Side-chain changes in a nanobody against a Pseudomonas phage-related protein

The target was a phage-related protein from Pseudomonas, or possibly one domain of it. Its site comprised mainly two helical stretches and neighbouring loops, including one near the C-terminus.

Target sequence: MKFYAQINGNLQTVDEADSGCPDGWIEMKYRRPEDAYTLEYTAQADGTWEITQETLNSKLAPIENDWRDSEMPKAQQNVTAIEYGEEDIPGTAQQWQKYWLALRKWNDTNPDFPDSSKRPVAPS

Starting nanobody (VHH) sequence: QVQLQESGGGLVQPGGSLRLSCAASGDLSHINNVGWYRQAPGHQRELVAVKNNKGDTAYTESVKGRFTISRDNARKMVYLQMNSLKPEDTAVYYCNAATLALIGGKFVKDEYWGQGTQVTVSS

In silico complex, binder last:
């Protein structure tokens, strides 16, 4: 049983009948790993499967974008609530405004992005 | 921390259908992949289906065309629709969630598992 893939792709084909490698594909040394990250492997020119740095970075950016987009409305709501006299929210309206501004810059132009340990920190 | 709880297992006749559900809770912000695995007595746990955040899916060959993985992010649910069930599908089915994060310049990967739900295909 043989396995074919296109270099830089995740898709593989299985050749049970020894039909031969399709044009533009390569024979892999082994099948794409069947673990929780099976969809994240990229076929390398040497016939191996790797989760590349490019793949890892591209997967993290949407996660950080979703987190930022969920936090920005919370910050705006807290500013409004504090300004209307809410007493159960930690911090000042100005601290929540600064947090919102930091969140707005949490994107691919920020050298800390998408490192989740370096996310803007909400007022406490 | 991610908690997973499966439901929907049971006894079904060959050719029948069953839908497994997996409820996810906790911090789901870093989940990149969700999946289903199964383990029959005396066998290693095997991947059945997986789905990533882009909506791509993969299935083990023996279930292609019969099983469908789906995800409802609003309800925090993962499903496995199992059609045309065979005795060979008899196993404990586990829900899996796999995380990916960059923390302090290092890529961190983790997996979380449910307790499992029994599926028995028998006449």
């Amino acid at each position: 049983m043989k396995f074919y893939a296109q270099i830089n792709g995740n898709l593989q084909t299985v050749d049970e009948a020894d039909s031969g490698c399709p044009d533009g594909w390569i024979e892999m040394k082994y099948r794409r790993p069947e673990d929780a990250y099976t969809l994240e492997y990229t076929a390398q020119a040497d016939g191996t499967w790797e989760i590349t740095q490019e793949t890892l970075n591209s997967k993290l950016a949407p996660i950080e974008n979703d987190w930022r987009d969920s936090e920005m409305p919370k910050a705006q709501q807290n500013v409004t609530a504090i300004e209307y006299g809410e007493e159960d929210i930690p911090g000042t309206a100005q601290q929540w405004q600064k947090y919102w501004l930091a969140l707005r810059k949490w994107n691919d132009t920020n050298p800390d992005f998408p490192d989740s340990s370096k996310r803007p920190v909400a007022p406490s | 921390q991610v908690q997973l709880q499966e439901s929907g297992g049971g006894l079904v006749q060959p050719g029948g259908s069953l839908r497994l559900s997996c409820a996810a809770s906790g911090d789901l912000s870093h989940i990149n992949n969700v999946g289903w695995y199964r383990q029959a007595p005396g066998h290693q746990r095997e991947l059945v289906a997986v789905k990533n955040n882009k909506g791509d899916t993969a299935y083990t060959e023996s279930v292609k065309g019969r099983f469908t993985i789906s995800r409802d992010n609003a309800r925090k649910m993962v499903y496995l629709q199992m059609n045309s069930l065979k005795p060979e599908d008899t196993a404990v089915y586990y829900c899996n969630a796999a995380t990916l994060a960059l923390i302090g310049g290092k890529f961190v990967k983790d997996e979380y598992w449910g307790q499992g739900t029994q599926v028995t295909v028998s006449s």

All structures and binding outcomes were computed predictions, not measurements. Residues were numbered sequentially along each chain, not by an antibody scheme.

In the starting design, which was the first lead, CDR1 and CDR2 met target Leu39 and Glu40. CDR3 reached target Ala36 and Tyr37, the helix bearing Leu56, Lys59 and Leu60, and the loop from Asp115 to Ser117.

Binding after Ser29Leu + His30Gly + Asn96Gln was predicted to remain comparable. All three original residues only grazed the target, and their replacements did no more. Binder Ile31 gained packing against target Lys59 and Leu60, but contacts elsewhere lapsed, which may have evened the balance. The changes were not kept.

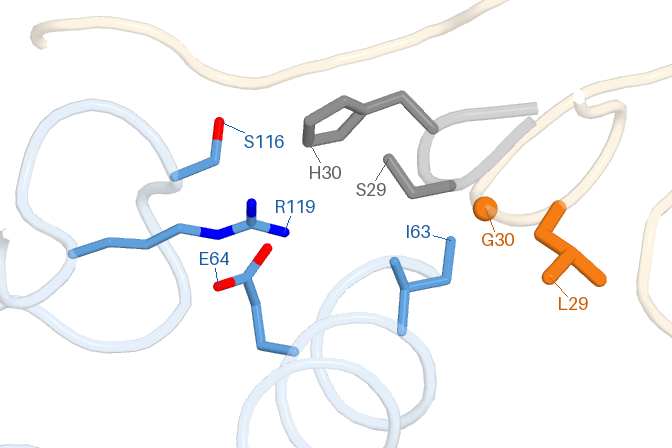
His30Gly and Ser29Leu near target Ile63, Glu64, Ser116 and Arg119, with old side chains gray, new ones orange and target residues blue. Each close-up shows one of several predicted models, with close polar atoms joined by dashes; the text follows the consensus of the predictions, so the two can differ.

With Leu102Val + Gly104Thr + Phe107Trp, the binder was expected to bind far less tightly. In the current lead, Leu102 and the Gly104 backbone held the target's Asp115 loop, while Phe107 lay against target Leu56. The variant could not be placed reliably and was dropped. Two beta-branched residues may have distorted CDR3, although the bulkier tryptophan could also have been responsible.

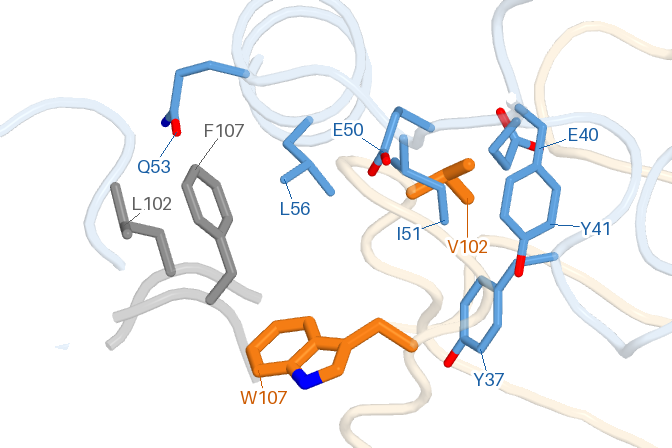
Leu102Val and Phe107Trp, laid onto the earlier design's pose, near target Tyr37, Glu40, Gln53 and Leu56.

Variant Asn33Arg + Ala58Ser + Asp110Ile showed a large predicted loss in affinity and was discarded. Binder Asn33 had hydrogen-bonded to target Glu40, Ala58 had rested on target Leu39, and the Asp110 backbone had bonded to target Tyr37. No trustworthy model of the new complex emerged, so contacts could not identify the cause.

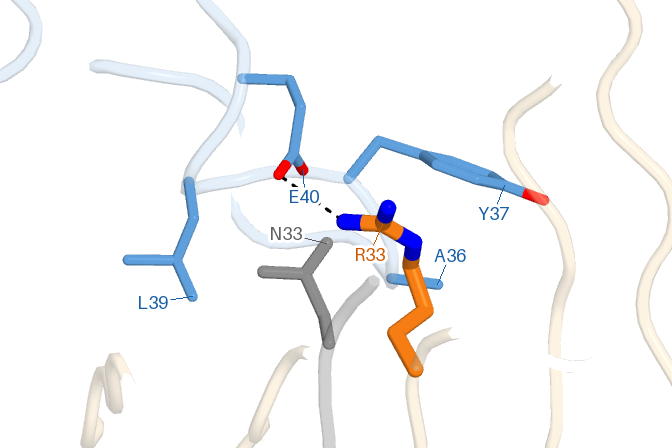
Asn33Arg beside target Ala36, Tyr37, Leu39 and Glu40.

Gly105Tyr + Asp110Tyr was expected to leave binding about as it was. These positions bonded through their backbones, to target Asp115 and Tyr37 respectively, and both bonds survived. Main-chain contacts can persist under very different side chains, which probably explained the tolerance. Binder Leu102 lost its backbone bond to target Ser116, and the current lead stood.

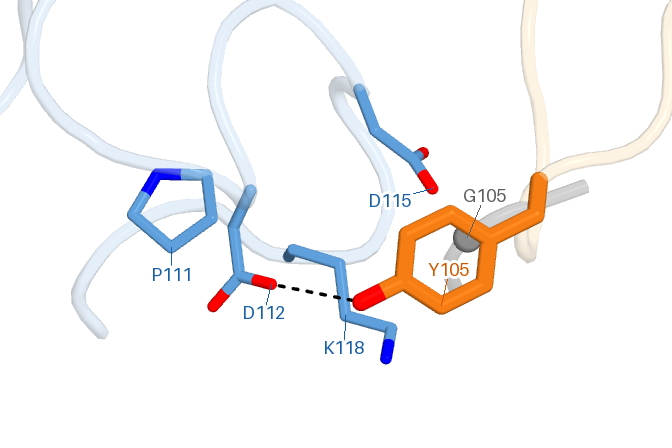
Gly105Tyr beside target Pro111, Asp112, Asp115 and Lys118.

Introduced into the current lead, Ser29Arg + Asn33Ala + Ala101Leu roughly preserved predicted binding and was not retained. Binder Arg29 brought a positive charge near target Arg119, Ala33 lacked the hydrogen bond to target Glu40, and Leu101 found no lasting partner. The bond from Asn33 therefore seemed dispensable in this setting.

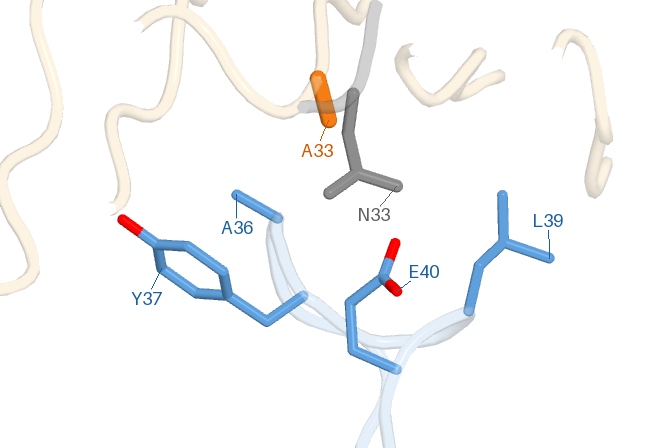
Asn33Ala with target Ala36, Tyr37, Leu39 and Glu40.

Modelled binding after Asn52Phe + Leu102Trp + Lys109Phe deteriorated sharply, and the changes were dropped. Binder Asn52 had touched target Leu39 and hydrogen-bonded to Glu40, while binder Leu102 and Lys109 had lain against target Asp115 and Tyr37. Three aromatic rings may have overcrowded the interface, but the variant's placement was too uncertain to tell.

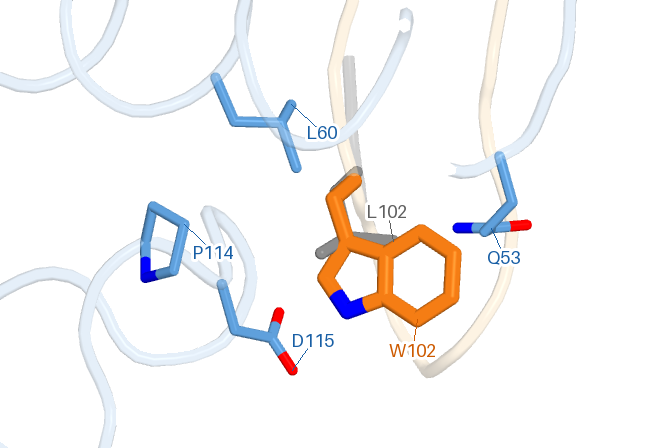
Leu102Trp near target Gln53, Leu60, Pro114 and Asp115.

With Asp56Leu + Leu100Tyr + Lys109Gln, the binder was expected to bind less tightly, and the variant was set aside. Binder positions 56 and 109 still met target Leu39 and Tyr37, respectively. Tyr100 kept the leucine's contacts with target Leu56, Lys59 and Leu60, added packing against target Tyr37 and Glu40, and hydrogen-bonded to the latter. These richer contacts did not explain the decline.

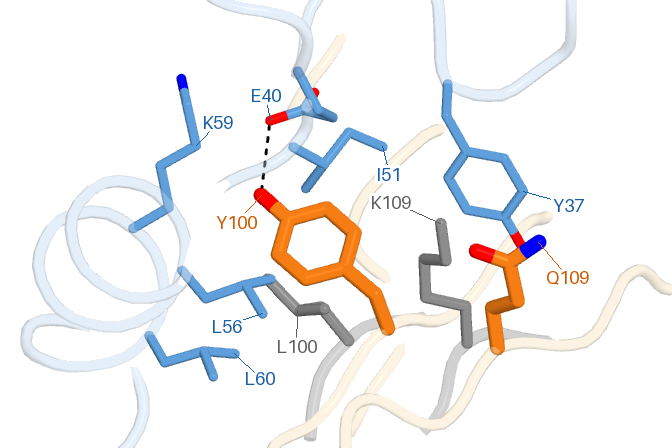
Leu100Tyr and Lys109Gln among target Tyr37, Glu40, Leu56, Lys59 and Leu60.

Variant Asn33Tyr + Leu100Val showed little change in predicted affinity and was not kept. Binder Tyr33 retained the hydrogen bond to target Glu40 and packed against both it and target Tyr37. The shorter Val100 scarcely reached target Leu56 and Leu60, so packing gained at one position may have offset that lost at the other.

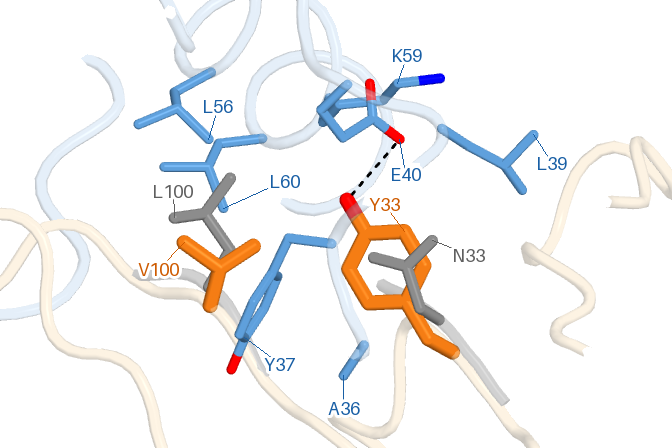
Asn33Tyr and Leu100Val near target Tyr37, Glu40, Leu56 and Leu60.

Thr57Asn + Ala98Pro was expected to leave binding much the same, and the current lead stayed. Position 57 remained peripheral. Binder Pro98 added contact with target Ala36 and a backbone bond to target Tyr37, while neighbouring Thr99 lost its own bond to that tyrosine. Binder Asn33 gained contacts and Asp56 left target Leu39, suggesting a rearrangement without net benefit.

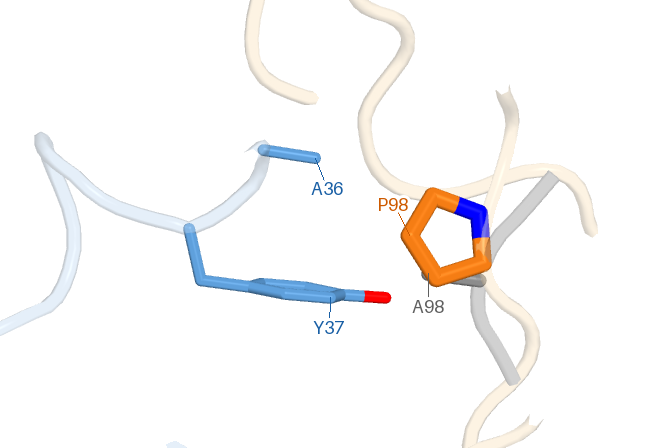
Ala98Pro beside target Ala36 and Tyr37.

Built into the current lead, Ala98Lys + Leu100Ile greatly loosened predicted binding and was discarded. Binder Ala98 had sat against target Tyr37, and Leu100 against the target's Leu56 helix. A long, charged lysine may not have fitted where alanine and proline did, but without a dependable model the branched isoleucine could not be excluded as the cause.

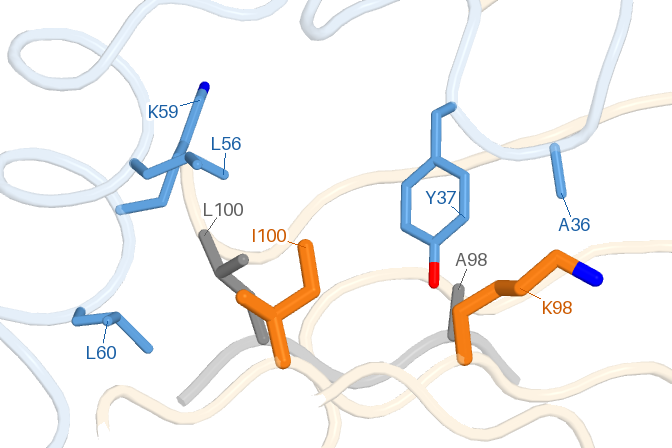
Leu100Ile and Ala98Lys near target Ala36, Tyr37, Leu56, Lys59 and Leu60.

Computed binding after Leu102Ala + Gly105Tyr + Glu111Gly deteriorated, and the variant was dropped. Binder Ala102 now touched target Leu60 and Tyr105 lay on target Gln53 and Asp115, but backbone bonds from positions 102, 104 and 105 to target Ser116, Ser117 and Asp115, respectively, were lost. Gly111 no longer reached target Ala36. Because Gly105Tyr had been tolerated earlier, the two truncations, or their combination with it, seemed the likelier cause.

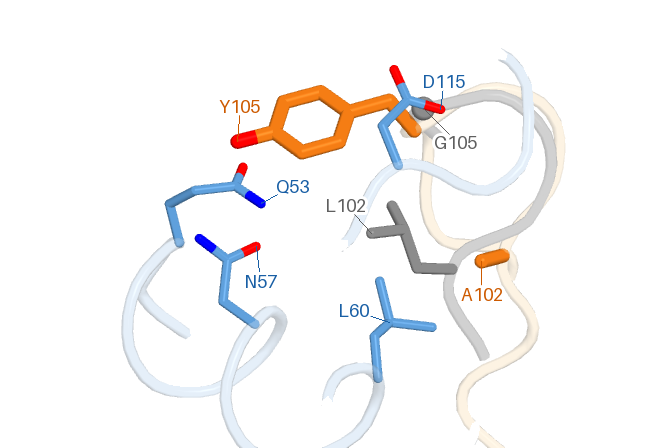
Leu102Ala and Gly105Tyr, with the old binder laid onto the new pose, near target Gln53, Asn57, Leu60 and Asp115.

With Asn32Ile + Asn53Thr + Phe107Leu, the binder was expected to bind more tightly, and it became the current lead. Whereas binder Asn32 had only brushed the target, Ile32 packed against target Tyr37 and Glu40. Thr53 remained marginal, and Leu107 still met target Leu56. Binder His30 also settled on target Ile63, and Asn33 bonded to the backbone of target Ala36. Hydrophobic packing by isoleucine against the tyrosine ring was a plausible contributor, although no change was tested alone.

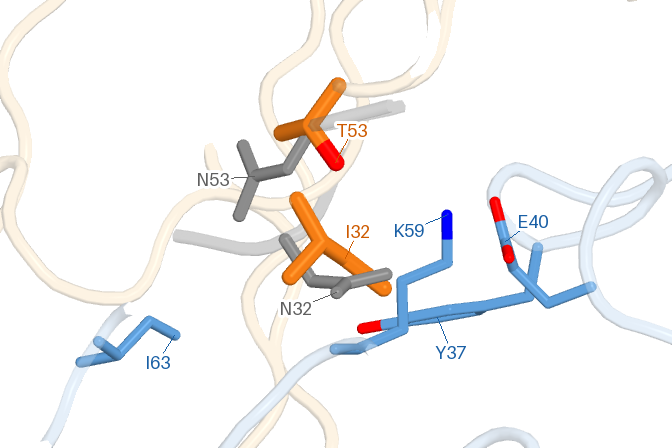
Asn32Ile and Asn53Thr near target Tyr37, Glu40, Lys59 and Ile63.

Variant Lys54Asp + Leu107Phe showed a predicted gain in affinity and became the current lead. Binder Lys54 had carried a positive charge near target Lys59, whereas Asp54 formed a salt bridge with it. The restored Phe107 spanned target Gln53, Leu56 and Leu60, where leucine had met only Leu56. Binder Ile32, Val50 and Leu102 also gained contacts with target Lys59, Thr38 and Pro114, respectively. Both complementary charge and broader packing could have contributed.

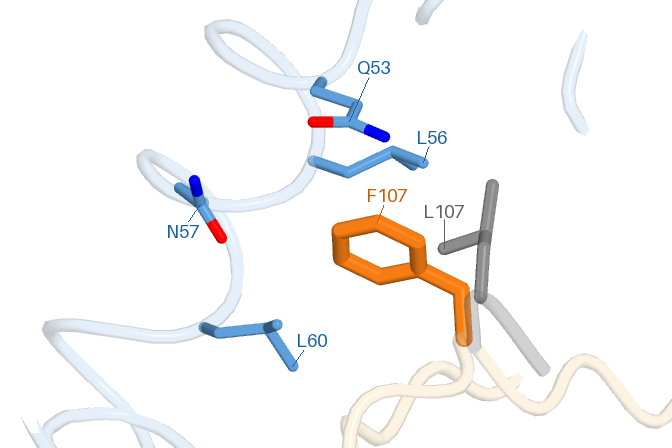
Leu107Phe beside target Gln53, Leu56, Asn57 and Leu60.

Thr57Arg + Glu111Lys was expected to leave binding essentially unchanged and was not retained. Binder Arg57, like threonine, only skimmed target Leu39. Lys111 kept the contact with target Ala36 and added one with target Tyr37. Neither position had a charged partner, which probably explained why the altered charges mattered little.

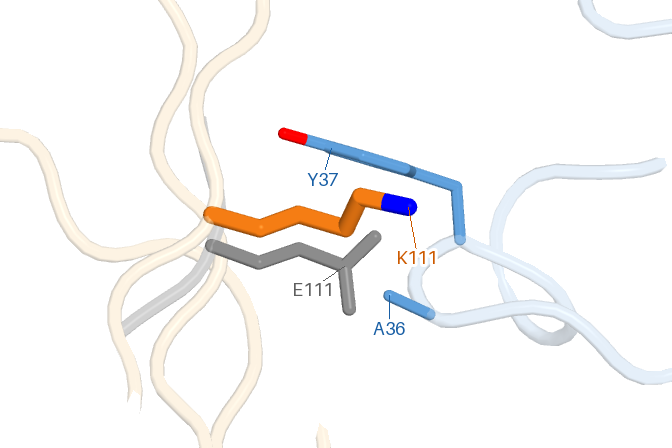
Glu111Lys beside target Ala36 and Tyr37.

Introduced into the current lead, His30Gly + Thr53Leu + Phe107Leu loosened predicted binding and was set aside. Binder Gly30 gave up the histidine's packing against target Ile63, Leu53 had no stable partner, and Leu107 lost target Gln53 and Leu60. The added contacts of binder Ile32, Val50 and Leu102 also lapsed. Since His30Gly and Phe107Leu had each appeared earlier without a net penalty, the decline may have reflected an accumulated loss of packing.

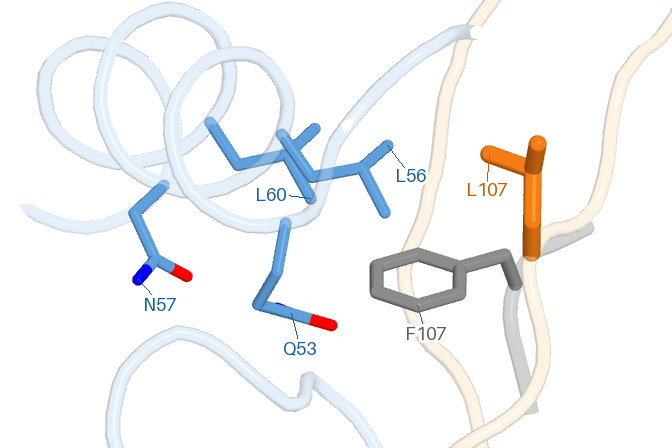
Phe107Leu beside target Gln53, Leu56, Asn57 and Leu60.

Binding after Ser29Tyr + Val50Ala was predicted to remain comparable, and the changes were not kept. Unlike the serine, binder Tyr29 reached target Asp66, Trp67 and Ser70, hydrogen-bonding to the last. Ala50 kept target Leu39 but lost Thr38, and binder Asn33 lost its bond to target Glu40. Gains at the rim may have been cancelled nearer the centre.

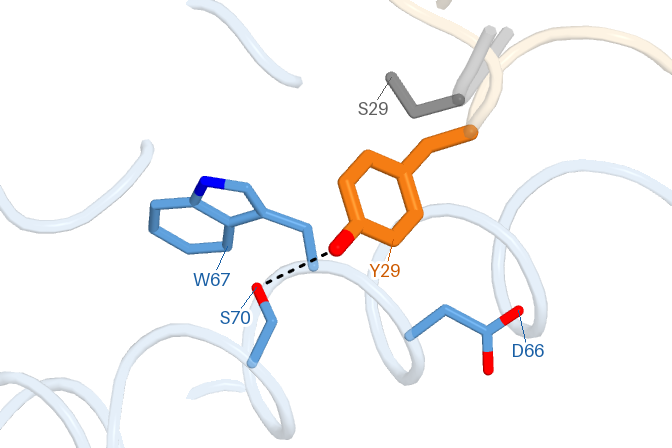
Ser29Tyr near target Asp66, Trp67 and Ser70.

The best design overall carried Asn32Ile + Asn53Thr + Lys54Asp, with Phe107 restored. Its interface was modelled with confidence, and it was predicted to bind far better than the starting design.

Final sequence: QVQLQESGGGLVQPGGSLRLSCAASGDLSHIINVGWYRQAPGHQRELVAVKNTDGDTAYTESVKGRFTISRDNARKMVYLQMNSLKPEDTAVYYCNAATLALIGGKFVKDEYWGQGTQVTVSS

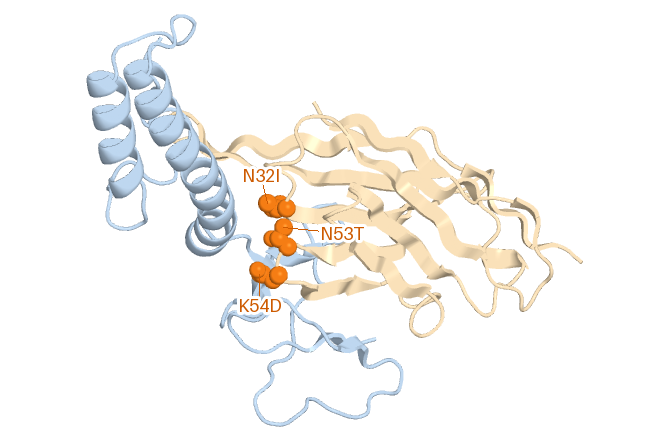
The final complex, with the target pale blue, the binder pale orange and side chains that differ from the start as orange spheres.

Overall, the predictions favored a hydrophobic residue at binder position 32 against target Tyr37, an acidic one at 54 opposite target Lys59, and phenylalanine at 107 across target Gln53, Leu56 and Leu60, although each preference was inferred from combined changes. They also favored keeping polar Asn52 at target Glu40, a compact residue at 98, leucine at 100 on the helix, and Leu102 and Gly104 with their backbone bonds to the target's Asp115 loop. Binder positions 29 and 57 accepted varied side chains without evident benefit. The changes to avoid, on these predictions, were combinations that placed long basic residues at 33 or 98, replaced Leu102, or crowded positions 52, 100 or 107 with larger aromatic rings.